Interviewer: The target is a thioesterase domain-containing protein from Agaricales: MATSTNAPPHALQHKGRPHFDTSQVAGNAPEEIKRVLGDPRTFFASFLKPGERPLNGFGKDIMERMTVTELSILQKAEEPEKMEGRAVLEVDVSEDMVNGGGNIHGGCSAFLIDMASSFALTALNLYETGRKHPSVSQSLNVVYHSPAAIGERIRLVNTTLTVGKRTESVRTESTPSFFNPLRIRFSLGSDQIWNVTHHRLVASGVHIKMMPSKPKANL

The starting binder is a nanobody, numbered sequentially along its chain: QVQLQESGGGLVQPGGSLRLSCAASGRIFSDYDMSWFRQAPGKEREFVATASSIEGRTFYADSVQGRFTVSRDNAKNTVYLQMNSLKPEDTAVYYCAIRDLLSPPDDPDYWGQGTQVTVSS

Here is the predicted structure of the unmutated complex.
Amino acid sequence: MATSTNAPPHALQHKGRPHFDTSQVAGNAPEEIKRVLGDPRTFFASFLKPGERPLNGFGKDIMERMTVTELSILQKAEEPEKMEGRAVLEVDVSEDMVNGGGNIHGGCSAFLIDMASSFALTALNLYETGRKHPSVSQSLNVVYHSPAAIGERIRLVNTTLTVGKRTESVRTESTPSFFNPLRIRFSLGSDQIWNVTHHRLVASGVHIKMMPSKPKANL
Amino acid sequence: QVQLQESGGGLVQPGGSLRLSCAASGRIFSDYDMSWFRQAPGKEREFVATASSIEGRTFYADSVQGRFTVSRDNAKNTVYLQMNSLKPEDTAVYYCAIRDLLSPPDDPDYWGQGTQVTVSS
């Protein structure tokens, strides 16, 4: 039957993608966005260029245990012409997340806020521009409120507060007295960690993320 | 692999119109964007417009907003760029591109060969 197909030889054919059940992800985000972001493994792998080798990065095992429970694109109440991204993730506190007293390490809470906030930002960027846009952390401010012990479940609630562009003027060549134009996409976000087991706020944070400069070698 | 073939470029006077087409063939995953980029002589390639698979949304560079309209025919796997009120600064080679939504940001996965658009009196 190899010769029985009548499809044009140049027709675009779609391949199946490994299945991810988006029905597990609450919220109003479009299904296409839920497919990109609903599985943390897929999301983190999606930033590797063809031929790049994955690294065992800091906290990779923790992030791969996380579950995305909600992705939403919401109208901002005080700015109804603007949207915000919202992402909710959950994970159980495990031994690789704790201090010597068996409670989530403050550094781990900061790491979770830093990494999980990318989901909300990416959801909004996909919605508004069709693109993921890489980002790097510029600053993170975290307030610690209460503990979460091994075996307790935590919920990470992440929202974008502002997404915009700013331009740092860099006038000319890279000589000592000149600047190059730098366009920076930034976001300000609000992030919270909740102990779901005890219904308490564990940590809260505000972050700024920036789009990195475009690598010249990959153009 | 995916192949992209642009058509519809040419010479046009300022204020005129052109319609570009790009047909895609080959094999790709179902969630992808079809986009237009352009490159003027001596300049870096720049984004023009995208027809996204995300709810059929469209996106435009500021420089073309209100003048250009991107659309796609999913049955023909073809993206179109209707270019109105053309200006000399729109002169460039126009490239069709496809990016899988799961691919790395900033770089489309597949590019066409380009079609020249020249706006001059």

Designer: Every structure and binding outcome here comes from computation rather than experiment.

Interviewer: Suppose the binder has R to P at position 27 and D to N at position 33, both in CDR1. Does it bind more poorly?

Designer: No, it is predicted to bind better, and becomes the running best. P27 rests against target K15, as the arginine did. D33 only grazed target G130, whereas N33 hydrogen-bonds to its backbone, plausibly because an amide can donate a hydrogen bond and a carboxylate cannot. Neither substitution can be credited alone.

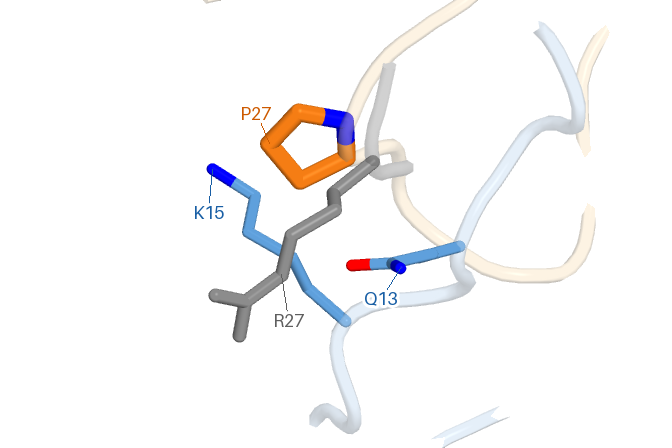
R to P at position 27 by target Q13 and K15, with the old side chain gray, the new orange and target residues blue. Dashes in these pictures mark polar contacts in a single prediction; some don't hold up in repeat predictions, and the text doesn't count them.

Interviewer: In CDR3, how do R to N at position 99, D to W at position 100 and Y to S at position 110 compare with the running best?

Designer: The variant outperforms it in predicted affinity, so all three carry forward. N99 hydrogen-bonds to target R131, replacing a close approach of positive charges. W100 gives up a salt bridge to target R17 but spreads its large ring over K15, G16, V36, T42 and S46. S110 loses a faint contact with target K15, and the binder shifts. Less repulsion and more burial may both contribute.

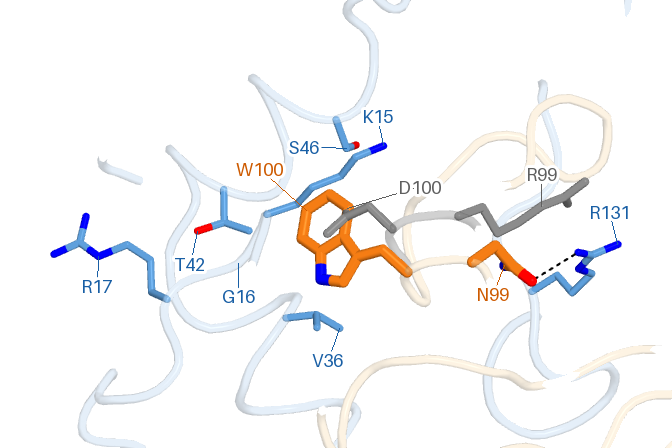
D to W at position 100 and R to N at position 99, with target K15, R17, V36 and R131.

Interviewer: Would S to Y at position 52, P to Y at position 105 and D to V at position 107 hurt the binder's grip?

Designer: Yes, predicted binding weakens greatly. S52 in CDR2 and D107 in CDR3 only skimmed the target, while P105 lay against target R131 and P134. The variant cannot be placed reliably, so the cause is unclear.

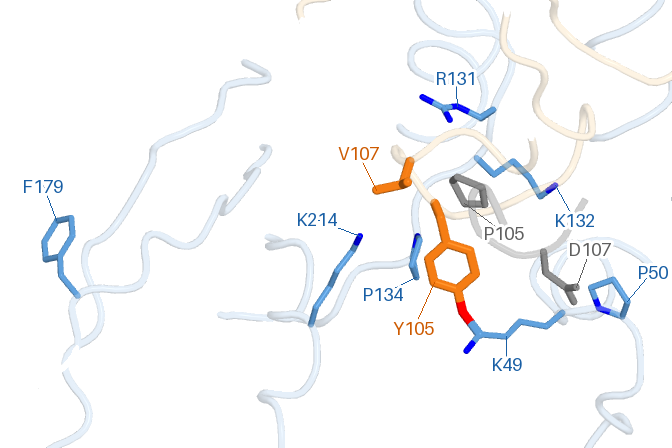
P to Y at position 105 and D to V at position 107, with target P50, R131 and P134.

Interviewer: What happens to affinity with S to G at position 53 and D to W at position 106?

Designer: Predicted affinity holds steady, and neither is kept. Position 53 still brushes target E32. W106 reaches target P134 and F179, where aspartate had no lasting contact, but binder D31 and Y32 lose hydrogen bonds to target H14 and K15. The gains and losses may cancel.

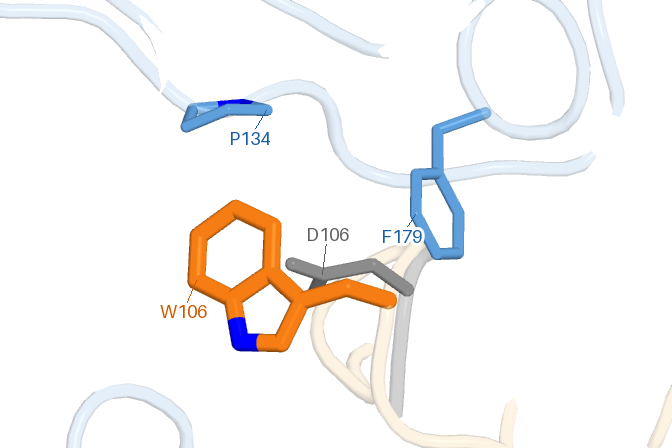
D to W at position 106, with target P134 and F179.

Interviewer: Do Y to H at position 32 and P to W at position 105 weaken or strengthen binding?

Designer: Neither, by prediction, so the running best stands. H32 loses tyrosine's contact with target L12 and its bonds to the Q13 and K15 backbone. W105 still touches target R131 but leaves P134. The binder moves and its D31 gains a salt bridge to target R35, perhaps compensating.

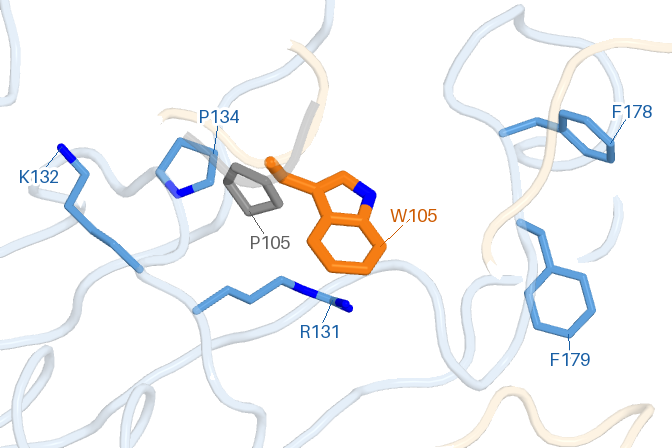
P to W at position 105, with target R131 and P134.

Interviewer: Suppose we have I to A at position 54 and P to I at position 105. Is that a poorer binder?

Designer: Yes, it is predicted to be poorer. I54 in CDR2 covered a hydrophobic patch of target P30, I33 and L126, which alanine seems too short to reach. I105 loses target P134 and the backbone hydrogen bond to R131. Tryptophan lost those too without an overall penalty, so I suspect position 54.

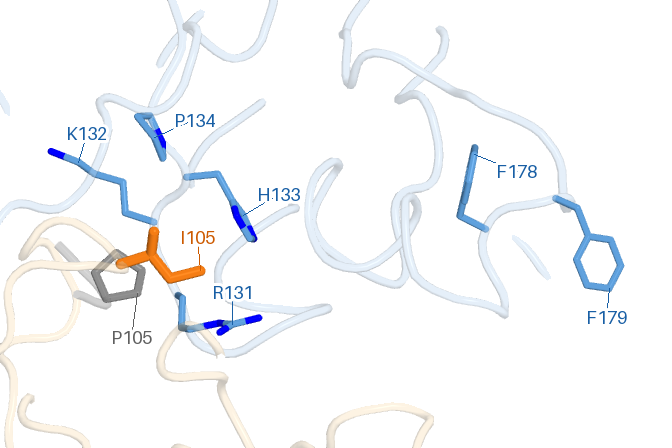
P to I at position 105, with target R131, K132 and P134.

Interviewer: How do W to Y at position 100 and D to T at position 107 measure up to the running best?

Designer: They fall short in computed affinity. Of tryptophan's partners on the target, tyrosine retains only V36, and T107 loses a marginal contact with target P50. The smaller ring probably fills the site less well, though the binder also shifts.

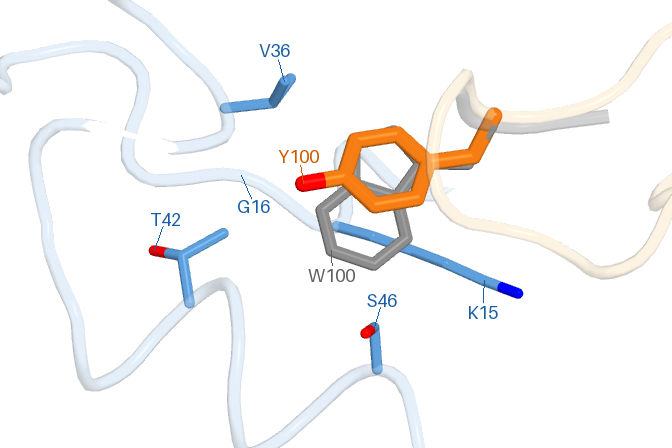
W to Y at position 100, with target K15, V36, T42 and S46.

Interviewer: Would L to I at position 102 and D to G at position 109, both in CDR3, loosen the grip?

Designer: Yes, severely, the prediction says, and no trustworthy arrangement emerges. L102 nestled among target V36, L37, F43, S46 and K132, and D109 formed a salt bridge with target K15. Glycine removes that charge, and isoleucine's different branching may fit badly.

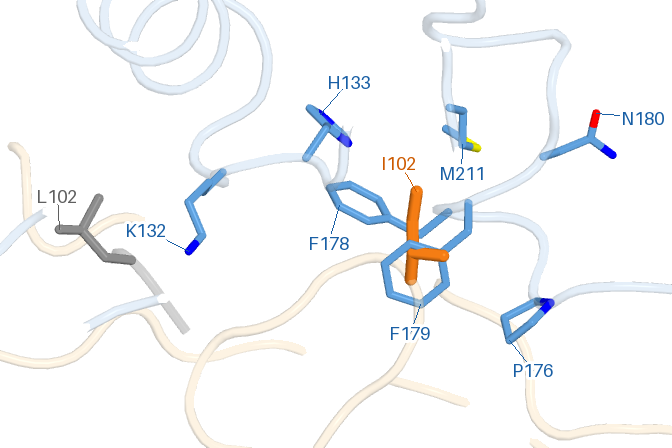
L to I at position 102, overlaid on the earlier pose, with target K132, H133 and F178.

Interviewer: What do G to K at position 26 and F to R at position 59 do to affinity?

Designer: Expected affinity falls sharply, and the binder's placement is uncertain. G26 had no stable contact, while F59 in CDR2 lay along target E128, T129 and G130. Arginine may be a poor stand-in for that flat, nonpolar ring.

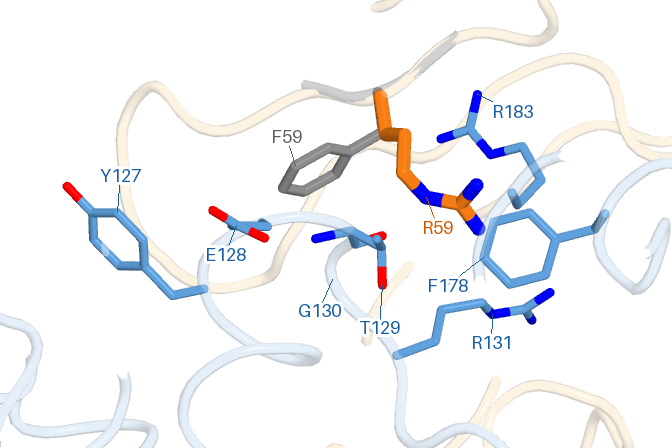
F to R at position 59, overlaid on the earlier pose, with target E128, T129 and G130.

Interviewer: Do R to Q at position 57, D to Y at position 107 and D to Y at position 109 strengthen or weaken binding?

Designer: They greatly weaken modelled binding. R57 in CDR2 leaned on target Y127 and bonded to its backbone, while D107 hardly engaged. Tyrosine cannot reproduce D109's salt bridge to target K15, which may matter, but the new contacts are unresolved.

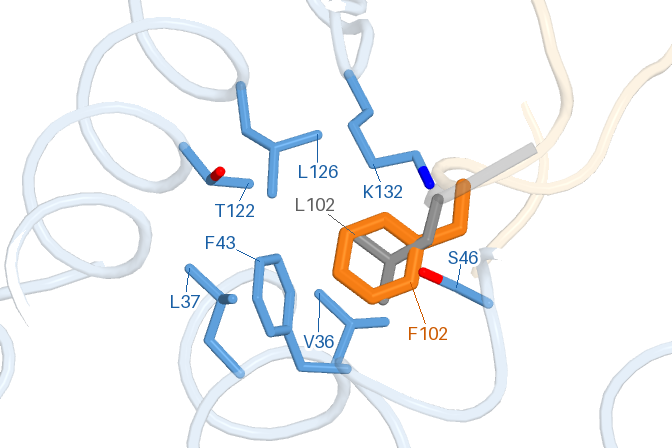
D to Y at positions 107 and 109, overlaid on the earlier pose, with target K15 and P50.

Interviewer: Suppose P to F at position 27, S to Y at position 103 and P to T at position 105 are present. Is binding poorer?

Designer: Yes, much poorer in the prediction, with no dependable structure. P27 only grazed target L12, S103 hydrogen-bonded to target K15, and P105 met target R131 and P134. Tyrosine may crowd serine's site, and losing the prolines may relax the loops.

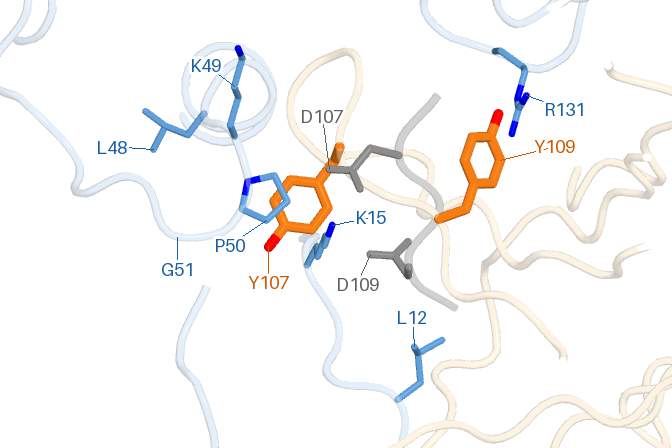
S to Y at position 103 and P to T at position 105, overlaid on the earlier pose, with target K15 and R131.

Interviewer: How do I to E at position 54 and F to L at position 59 compare with the running best?

Designer: They fall far short in predicted affinity, and the variant finds no convincing placement. Glutamate would bring charge to the target's hydrophobic P30, I33 and L126, while leucine lacks the ring that covered target E128 to G130. Either could be costly.

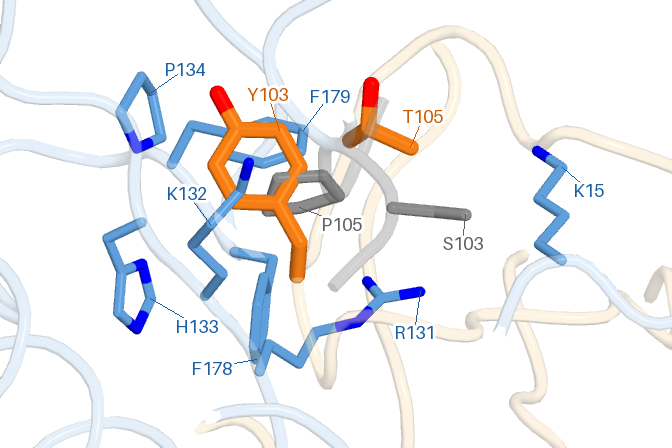
F to L at position 59, overlaid on the earlier pose, with target E128, T129 and G130.

Interviewer: Would F to L at position 29, N to P at position 33 and S to N at position 103 hurt binding?

Designer: Yes, a large loss is predicted. F29 in CDR1 sat against target L12 and H14, N33 bonded to target G130, and S103 to target K15. Proline cannot donate asparagine's hydrogen bond, but without a reliable structure that explanation is tentative.

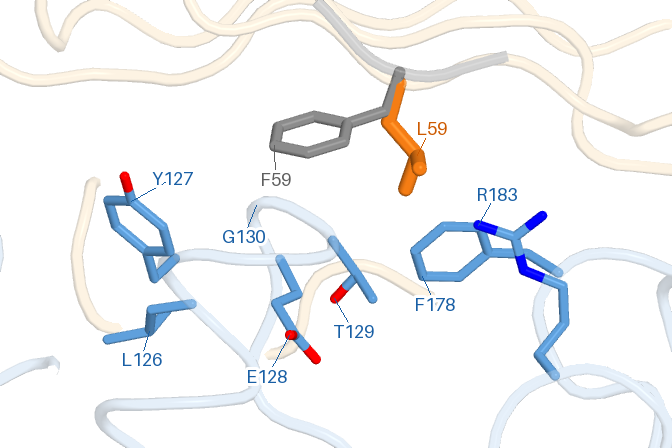
S to N at position 103, with target K15, S46 and K132.

Interviewer: What happens to affinity with F to I at position 59 and D to Y at position 106?

Designer: Computed affinity falls steeply. I59 keeps only target T129. Y106 gains target P134, F179, M211 and P215, yet the binder shifts and its framework residues V2 and Q3 leave target L12 and H10. Tryptophan at 106 was tolerated, which points toward the lost ring at 59.

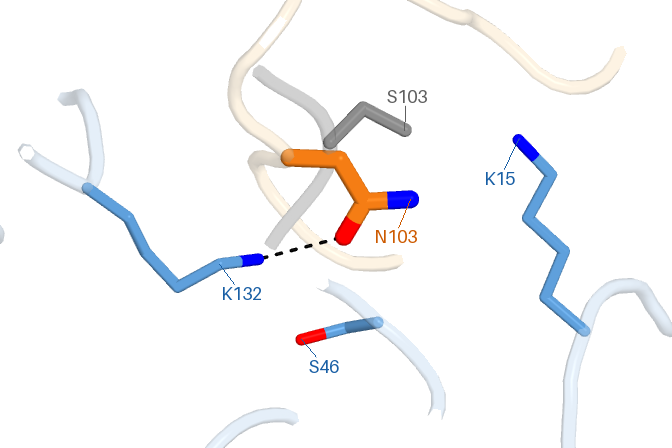
F to I at position 59, with target E128, T129 and G130.

Interviewer: Do D to S at position 106 and D to N at position 107 weaken or strengthen binding?

Designer: They weaken predicted binding greatly. Neither position holds the target firmly before or after, so local contacts don't explain it. The binder does move, and its V2, Q3 and F29 lose target L12, H10 and H14, respectively.

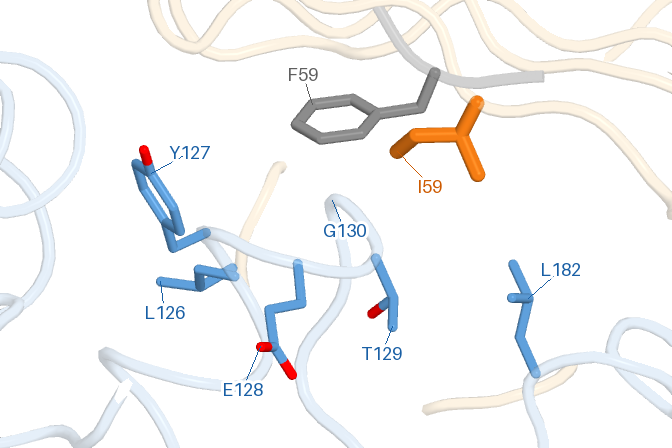
D to S at position 106 and D to N at position 107, with target K15 and the old binder overlaid on the new pose.

Interviewer: Suppose we introduce Y to N at position 32, N to T at position 33 and S to E at position 103. Is the binder poorer?

Designer: Yes, it is predicted to be far poorer. N32 and T33 lose their predecessors' hydrogen bonds to the target backbone. In a shifted pose, E103 bonds to target H14 and K132 instead of K15, which apparently cannot make up for the losses.

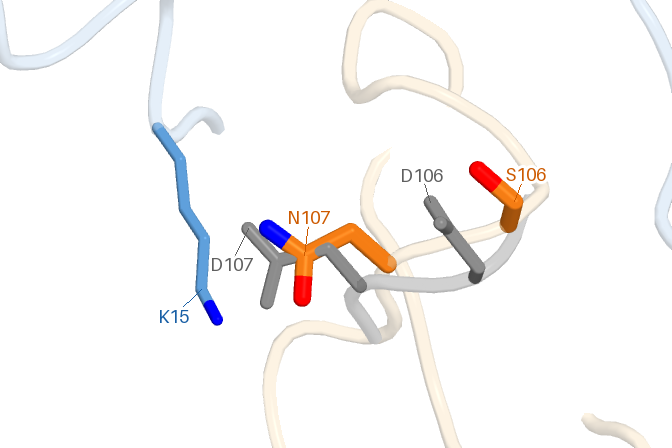
S to E at position 103, with target H14 and K15 and the old binder overlaid on the new pose.

Interviewer: How do F to T at position 29, I to S at position 54 and P to Y at position 105 compare with the running best?

Designer: They fall short in modelled affinity. T29 leaves target L12 and H14, Y105 has no lasting contact, and S54 trades the hydrophobic patch for hydrogen bonds to target E32. The repositioned binder gains salt bridges, but these seem not to repay the lost packing.

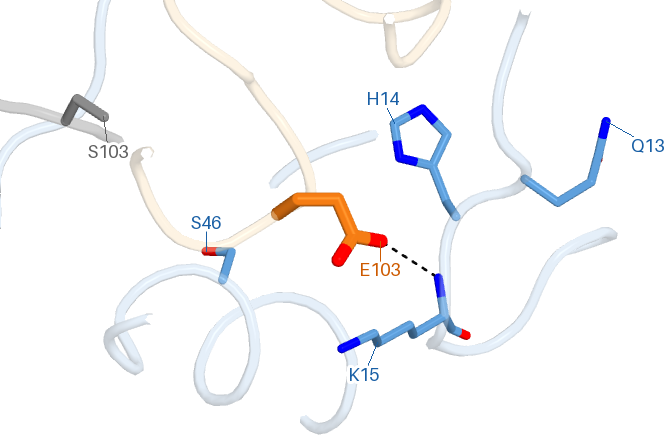
I to S at position 54, with target E32 and R35 and the old binder overlaid on the new pose.



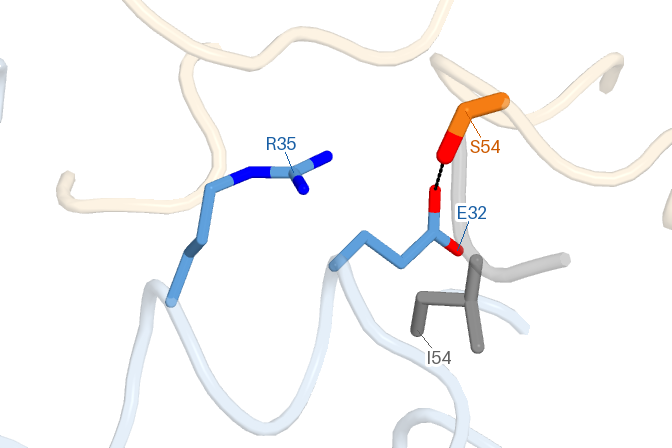
I to S at position 54 in close-up, with target E32 and R35.

Interviewer: Which design is best overall?

Designer: The one from the second round, carrying P27, N33, N99, W100 and S110. It is predicted to bind far better than the start, with moderate confidence in its interface: QVQLQESGGGLVQPGGSLRLSCAASGPIFSDYNMSWFRQAPGKEREFVATASSIEGRTFYADSVQGRFTVSRDNAKNTVYLQMNSLKPEDTAVYYCAINWLLSPPDDPDSWGQGTQVTVSS

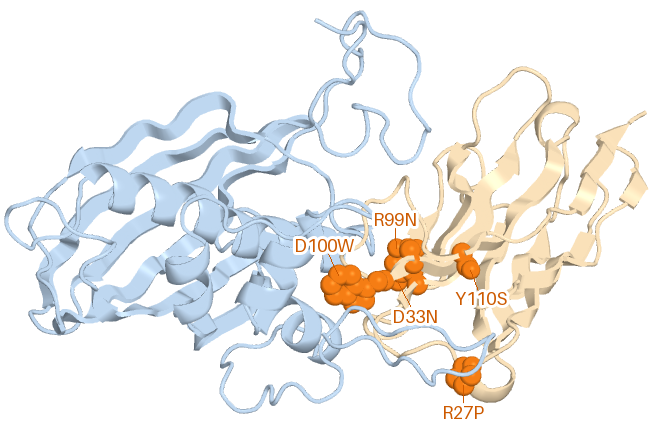
The final complex, target pale blue and binder pale orange, with substituted side chains as orange spheres.

Interviewer: What does this target want from a binder?

Designer: The predictions favor a hydrophobic CDR3 center, with bulky W100 and L102 around target V36. They also favor aliphatic I54 on target P30, I33 and L126, aromatic F59 along target E128 to G130, and F29 against target L12 and H14. Around these, N33 bonds to target G130, neutral N99 to target R131, and S103 and acidic D109 to target K15.

They disfavor shrinking those hydrophobic side chains or making them polar, and every variant lacking D107 or D109 fares worse. Binder positions 32, 53, 105 and 106 tolerate some substitutions, but added contacts alone do not ensure better predicted binding. Since the substitutions all come in groups, each preference remains an inference.